The starting design was a nanobody modelled against a DUF6984 family protein from Aureibaculum. Nothing was measured in a laboratory: the structures were predicted, and every outcome was called from the computed interface.

Target: MKPIRDLTKEEIELTTYLLSLIPEFDVEIPKKAWTMDDEEMGSISFDLEGKAEFGEVLIQAEYEDTDGVTVLITLTEDKGGNLFELDFWKTDFTKLIEYPKPEKINQENDNN

Starting design: QVQLQESGGGLVQAGGSLRLSCAASGTTSRIIGTGWYRQAPGKEREFVAAIIILGNTLYADSVKGRFTISRDNAKNTVYLQMNSLKPEDTAVYYCAVWGPSGSGDGRPYYWGQGTQVTVSS

This is the structural model for those sequences.
């Protein structure tokens, strides 16, 4: 059985912020999740029973961790329209040092 | 599961161009991002570029303005256009994909076999 737990305050704040950026999207944030084994990059799953099916990506954003490494954040929904995962990908695959506060999140496209 | 095939590497003169391809096959509907990494002899693997499913791109500072990542969804292929190549770009280039795991012991990371890029002066 997955180690199901309550969301942390930081997870609630981040998820709430990300959802606020999606126009006309009204999905309740689940109260529980489990921490994924992603080399401590901080990803969580809302699929408590392991039976949901990935539907689509809702939003992606980025921030720079305190070591200067970019972290990509992806919030997804399942095929039923419920939240599926809050995913973190740190580009060098090292562990997340500082969980992002909403004010550090950059949604703007890279202008390369 | 996903299988990745890189192609497009080779030997090129400094200032030249190459286009790398990363073709994905298998269960590709769960891919949420694709990245290129490179590793030169005696050095750690480093991030080069990424493209995420919603279209945003990210580049390492050392390649900004010279490399462009793009995706052809119909072919499940991601390209890395490398212009103005320098000897310092010499490395094995690997593509990698990631996606949501849902309920596994961690998120699957799938890597290609690598393709050699050699830039001569």
């Amino acid at each position: 059985m997955k180690p199901i737990r309550d969301l942390t305050k930081e997870e609630i704040e981040l998820t709430t912020y990300l959802l606020s950026l999606i126009p006309e999207f009204d999905v309740e944030i689940p109260k529980k999740a489990w921490t994924m084994d992603d080399e401590e990059m901080g990803s969580i799953s809302f699929d408590l029973e392991g039976k949901a099916e990935f539907g689509e990506v809702l939003i992606q954003a980025e921030y720079e961790d305190t070591d200067g490494v970019t972290v990509l954040i992806t919030l997804t929904e399942d095929k039923g329209g419920n939240l599926f995962e809050l995913d973190f990908w740190k580009t060098d695959f090292t562990k997340l040092i500082e969980y992002p506060k909403p004010e550090k999140i950059n949604q703007e496209n890279d202008n390369n | 599961q996903v299988q990745l095939q890189e192609s497009g590497g080779g030997l090129v003169q400094a200032g030249g161009s190459l286009r790398l391809s990363c073709a994905a096959s298998g269960t590709t509907s769960r891919i949420i991002g694709t990245g290129w990494y490179r590793q030169a002899p005696g050095k750690e693997r480093e991030f080069v570029a990424a493209i995420i499913i919603l279209g945003n791109t990210l580049y390492a500072d050392s390649v900004k303005g010279r490399f462009t990542i793009s995706r052809d969804n119909a072919k499940n292929t991601v390209y890395l256009q490398m212009n103005s190549l320098k000897p310092e770009d010499t490395a094995v280039y690997y593509c990698a994909v990631w996606g949501p795991s849902g309920s596994g012991d961690g998120r699957p990371y799938y890597w290609g076999q690598g393709t050699q890029v050699t830039v001569s002066s």

Numbering ran sequentially along each chain, not by an antibody scheme, and residues below are the binder's unless marked as the target's. The nanobody lay across the target's strands. I32, I53 and L54 gathered around target V57, P100 rested on target F54 and F84, and R107 formed a salt bridge with target D87. Y37, W98, Y109 and W111 covered an aromatic patch formed by target W89 and F93. Each round edited the template, the best design up to that point.

## Round 1

The binder was altered by R30L/P100K/S103E/G106Y, and its predicted grip was greatly loosened. L30 let go of target F54, K100 lost target F84, and backbone hydrogen bonds to target K2, D37 and E85 disappeared. CDR3 probably no longer fitted its site, though no single edit could be blamed.

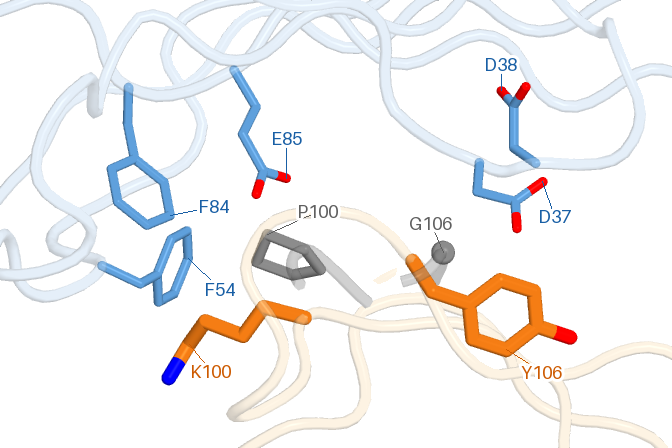
P100K and G106Y near target D37, F54 and F84, with old side chains gray, new ones orange and target residues blue. Dashes in these pictures mark polar contacts in a single prediction; a bond that most other predictions lack is treated as absent in the text.

## Round 2

The T57L/Y59R/G104K variant was predicted to bind less strongly than the template. L57 reached target N112, and R59 formed a salt bridge with target D110. These gains at the target's tail apparently did not make up for P100 leaving target F84 and S103 losing its bond to target K2.

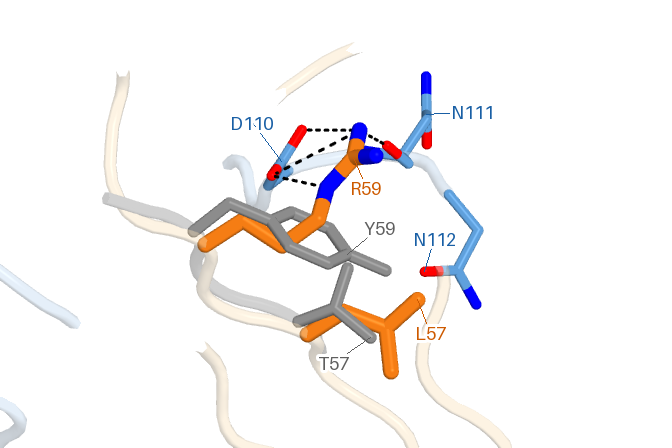
Y59R and T57L beside target D110, N111 and N112.

## Round 3

For the I52T/G104F/D105E variant, the computed strength of binding grew, and it became the template. Isoleucine had only leaned on target Q60, whereas threonine, with its hydroxyl, also hydrogen-bonded to it and touched target L72. F104 and E105 made no lasting contact, so T52 was the likeliest contributor, though it was not tested alone.

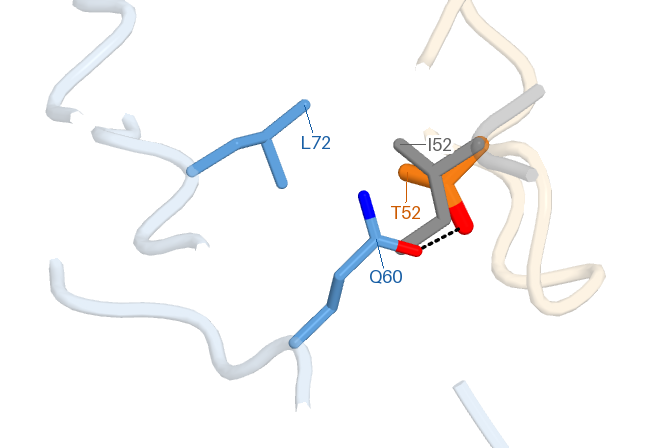
I52T with target Q60 and L72.

## Round 4

Bearing I53K/W98P/P100A, the binder was modelled to bind less strongly. It docked differently, with K53 away from target V57. A100 lay by target D87 and W89 instead of target F54 and F84, suggesting that the proline had helped seat the loop on those rings.

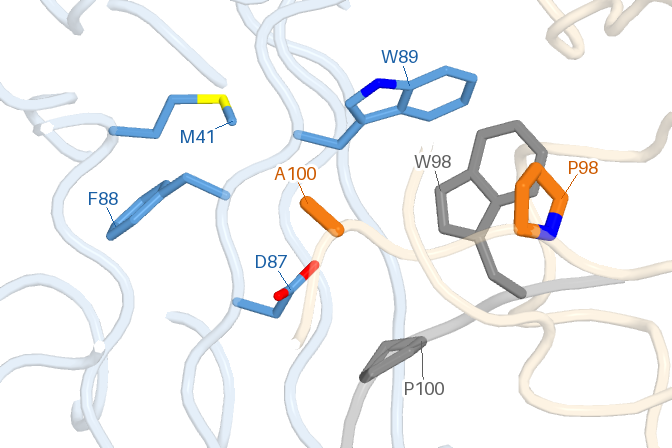
W98P and P100A near target D87 and W89, with the old binder laid onto the new pose.

## Round 5

When the binder took on A50Y/W98V/P100W, its expected engagement was severely impaired. Y50 added target L72 and V98 still met target W89, but W100 lost both target F54 and F84. Tryptophan was perhaps too bulky for the place that compact proline had filled.

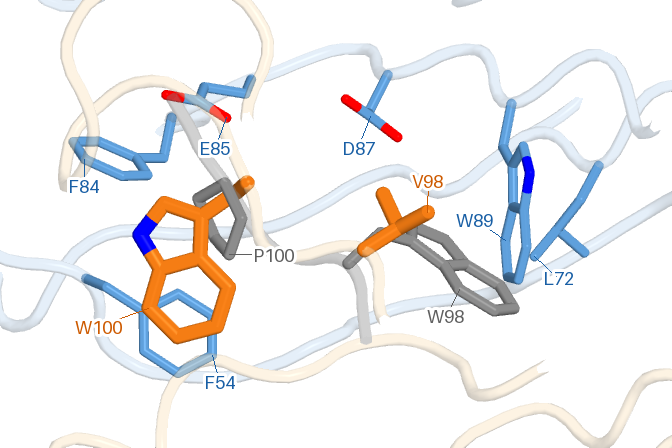
W98V and P100W among target F54, F84, E85 and W89.

## Round 6

The edits W98T/S103G/Y109W tightened the predicted grip and were carried forward. T98 only grazed target W89, but W109 spanned both target W89 and F93, giving up tyrosine's hydrogen bond to target E39. The larger ring plausibly took over the aromatic patch. S101 also gained a hydrogen bond to target E85.

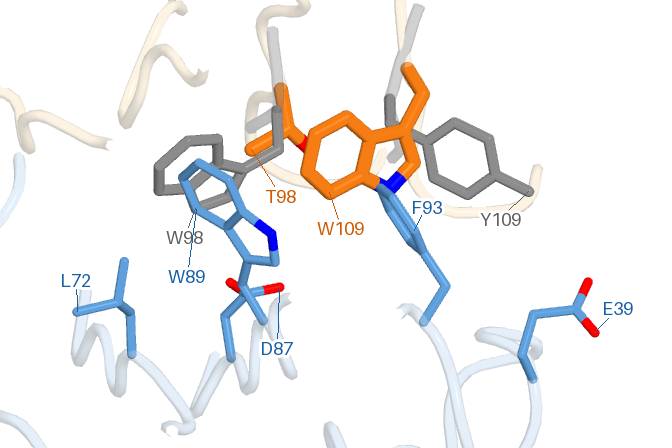
Y109W and W98T around target E39, W89 and F93.

## Round 7

Binding computed for I32M/G33A/G55D/R107H was weaker than the template's. M32 lost target T74, and H107 lost the salt bridge to target D87 and the bond to target F88's backbone. Histidine, shorter and mostly uncharged, seemed a poor stand-in for arginine.

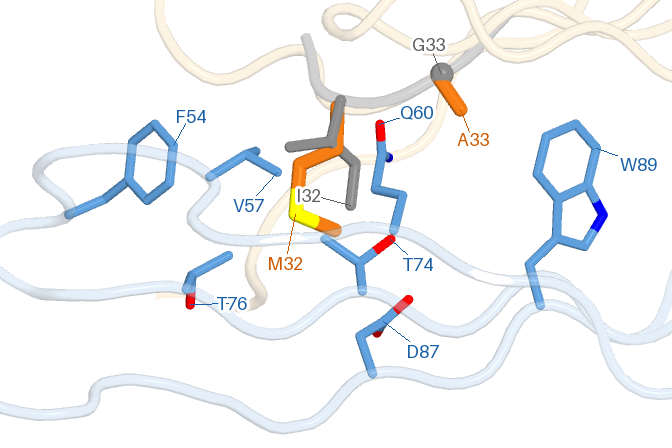
I32M and G33A near target V57, T74 and W89.

## Round 8

With T52Y/I53L/R107K, the predicted strength of binding shrank. L53 preserved its contacts, and K107 kept the salt bridge while leaving target W89. Y52 no longer hydrogen-bonded to target Q60, consistent with a preference for a small polar side chain there.

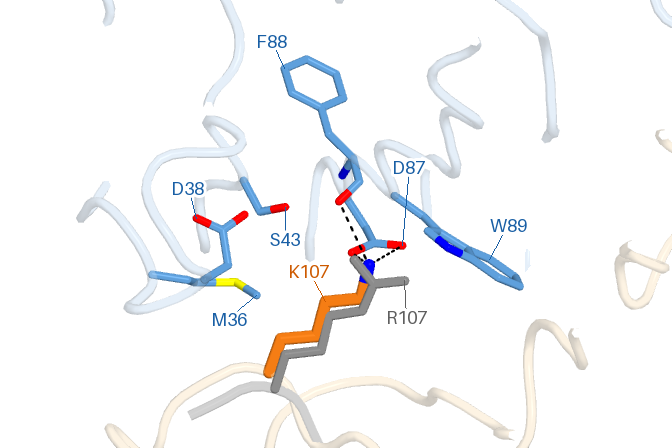
R107K with target D38, D87, F88 and W89.

## Round 9

Carrying T34V/T57R/F104L/R107N, the binder held the target less strongly in the model. N107, short and neutral, made none of arginine's contacts. F104 had by now settled against target M1, W34 and L48 to G50, and leucine did not hold that surface.

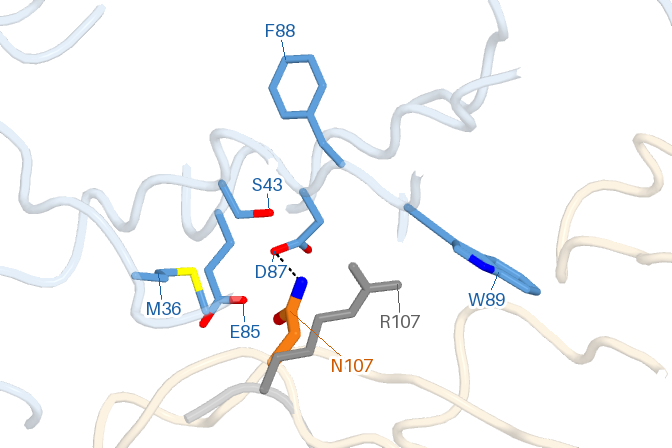
R107N near target D87, F88 and W89.

## Round 10

Once the binder took on T34D/L54F/N56P/S101T, its predicted engagement was impaired. The new phenylalanine lay along target V57 to Q60, but both its backbone and T52 lost their hydrogen bonds to target Q60. Extra packing, including P56 on target E108, apparently could not replace them.

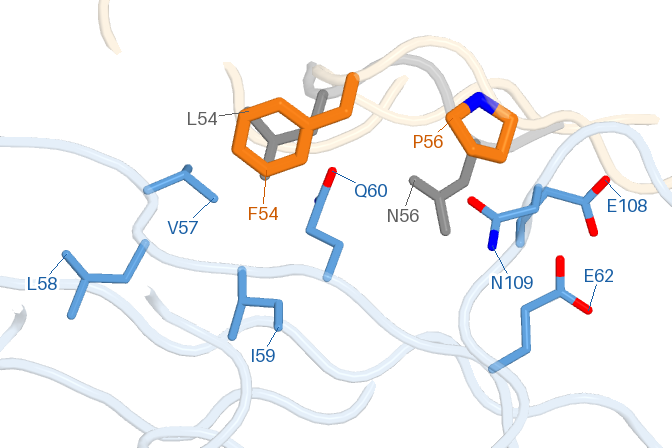
L54F and N56P beside target V57 to Q60 and E108.

## Round 11

The binder was changed by T34V/I53L/P100L, which sharply loosened its modelled grip. It shifted on the target, L100 found no stable partner, and backbone bonds to target Q60 and E85 were lost. As I53L had kept its contacts in round 8, suspicion fell mainly on removing the proline.

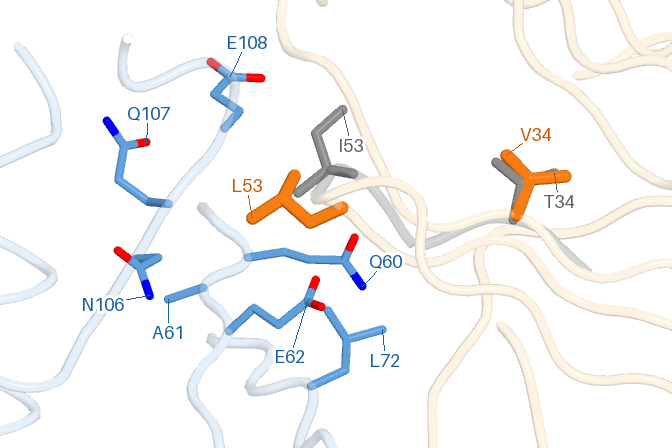
I53L and T34V near target Q60 and L72, with the old binder laid onto the new pose.

## Round 12

The R30Q/L54N/R107Q/W109L variant was computed to bind far less strongly than the template. Polar N54 lost the hydrophobic target residues V57 and I59, neither Q107 nor L109 held any contact, and the binder shifted. Three anchors seemed to have failed together.

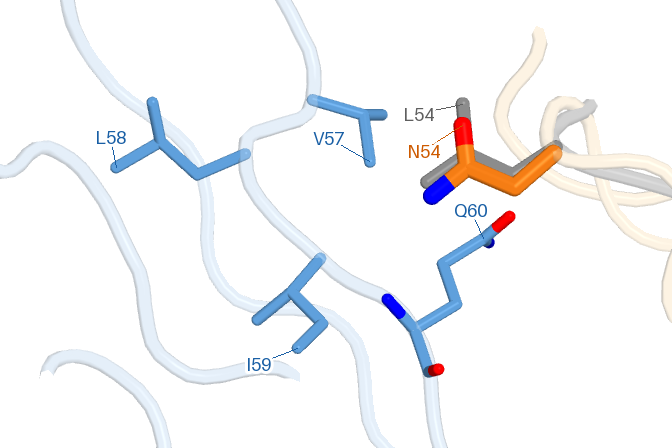
L54N beside target V57, I59 and Q60.

## Round 13

For F104T/R107K/W109Y, the expected strength of binding fell. K107 again paired with target D87, but both it and Y109 lost target W89, and T104 merely brushed target W34. Keeping the charge did not appear to compensate for reduced packing.

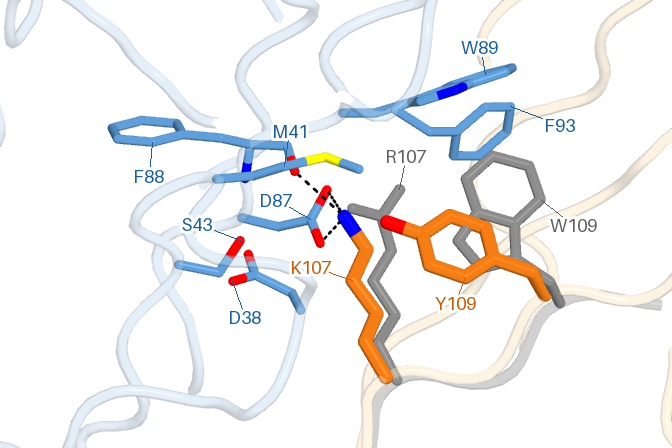
R107K and W109Y with target D87, W89 and F93.

## Round 14

Bearing I32L/I53K/S101A/G106K, the binder was predicted to bind more strongly, and it became the template. L32 traded target V57 for target F54, K53 kept isoleucine's contacts, A101 met target M36, and K106 lay against target D37. Although F104 lost several contacts, the backbones of G102, G103 and E105 gained hydrogen bonds to target E85, K2 and D37, respectively. A better seated CDR3 may explain the joint gain.

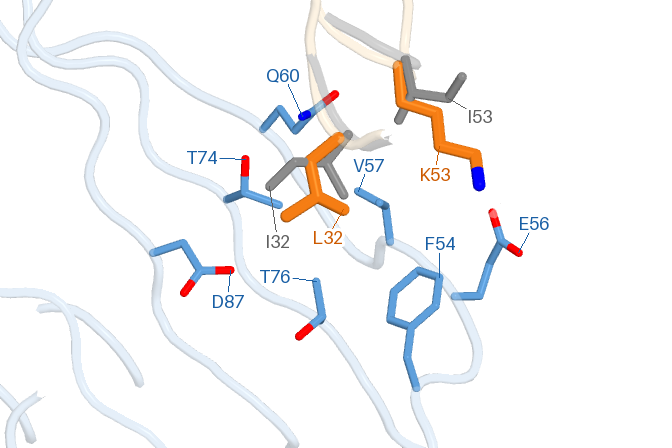
I32L and I53K among target F54, V57, Q60 and T74.

## Round 15

When the binder took on K53R/G99A/E105D/W109Y, its predicted engagement was roughly preserved, and the template stayed. R53 gained a salt bridge to target E56, and D105 eased a close approach of like charges at target D37. Y109 exchanged target W89 for target M41, so gains and losses may have cancelled.

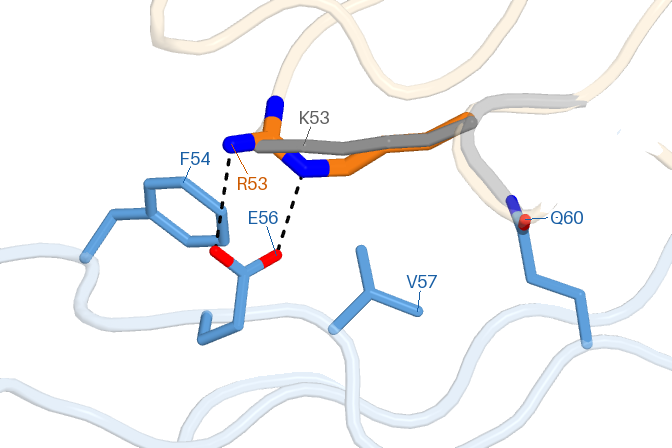
K53R with target F54, E56 and V57.

## Round 16

The edits G35Y/G55Y/G102M loosened the computed grip. Y35 reached target L72 and W89, M102 reached target E53, F54 and F84, and R107 left target M36. The contacts, mostly gains, did not explain the result, though replacing glycines can crowd or strain a backbone.

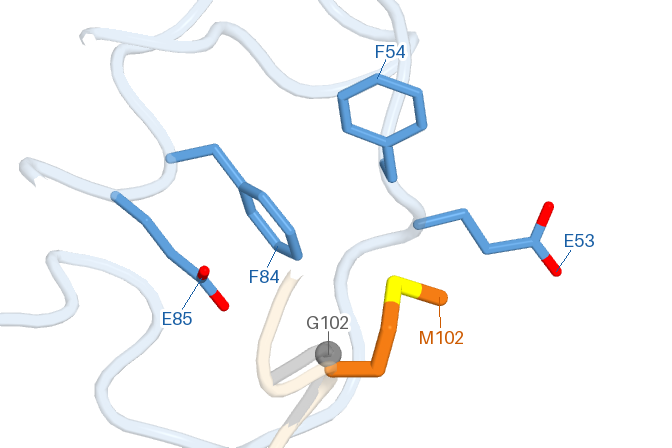
G102M near target E53, F54, F84 and E85.

## Round 17

The L32S/E105D/W109L variant was expected to bind much less strongly than the template. S32 kept the backbone bond to target Q60 but lost target F54 and T74, while L109 lost target W89. A salt bridge from D105 to target K2 apparently could not offset the missing hydrophobic contact.

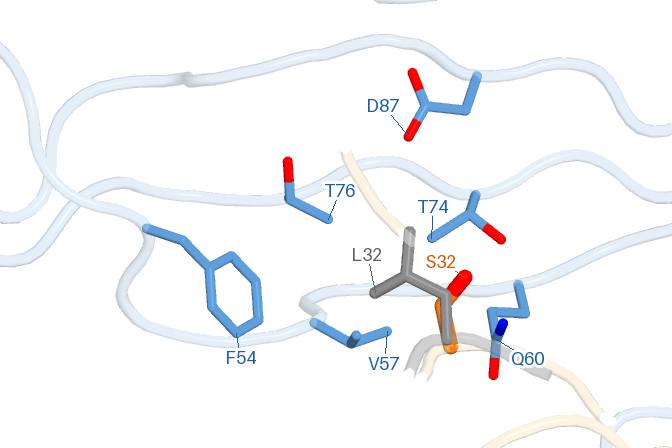
L32S beside target F54, Q60 and T74.

## The final design

The best design came from round 14 and was predicted to bind far better than the start. It carried I32L/T52 in place of isoleucine at both positions, together with I53K/W98T/S101A/S103G/G104F/D105E/G106K/Y109W.

Final design: QVQLQESGGGLVQAGGSLRLSCAASGTTSRILGTGWYRQAPGKEREFVAAITKLGNTLYADSVKGRFTISRDNAKNTVYLQMNSLKPEDTAVYYCAVTGPAGGFEKRPWYWGQGTQVTVSS

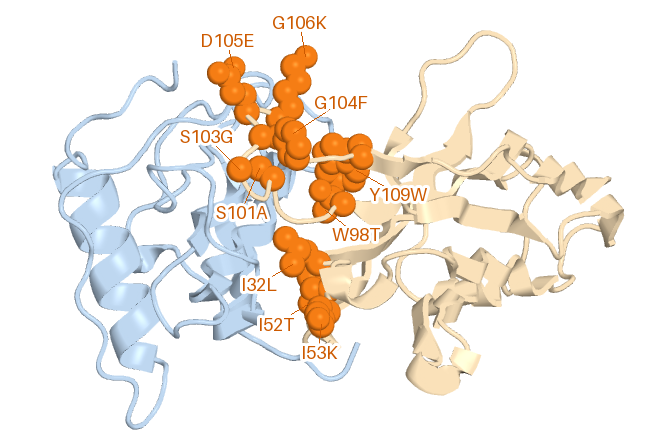
The final complex, with the target pale blue, the binder pale orange and side chains that differ from the start as orange spheres.

## What the target wants

Because edits always came in groups, the preferences at single positions were inferences. Along the target's strands, the predictions favored leucine at binder positions 32 and 54 and a small hydroxyl side chain at 52, with target Q60 held by several hydrogen bonds. Position 53 accepted a long basic residue. Over target W89 and F93, they favored aromatic cover from Y37, W111 and a tryptophan, or possibly tyrosine, at 109.

In CDR3, they favored proline at 100 against target F54 and F84, small residues at 101 to 103 whose backbone bonded to target E85 and K2, and arginine at 107 beside target D87 and F88. Every variant that replaced P100 or R107 was predicted to bind worse. The predictions also went against designs with polar residues at 32 or 54, leucine at 109, or new peripheral contacts gained at the cost of central packing and hydrogen bonds.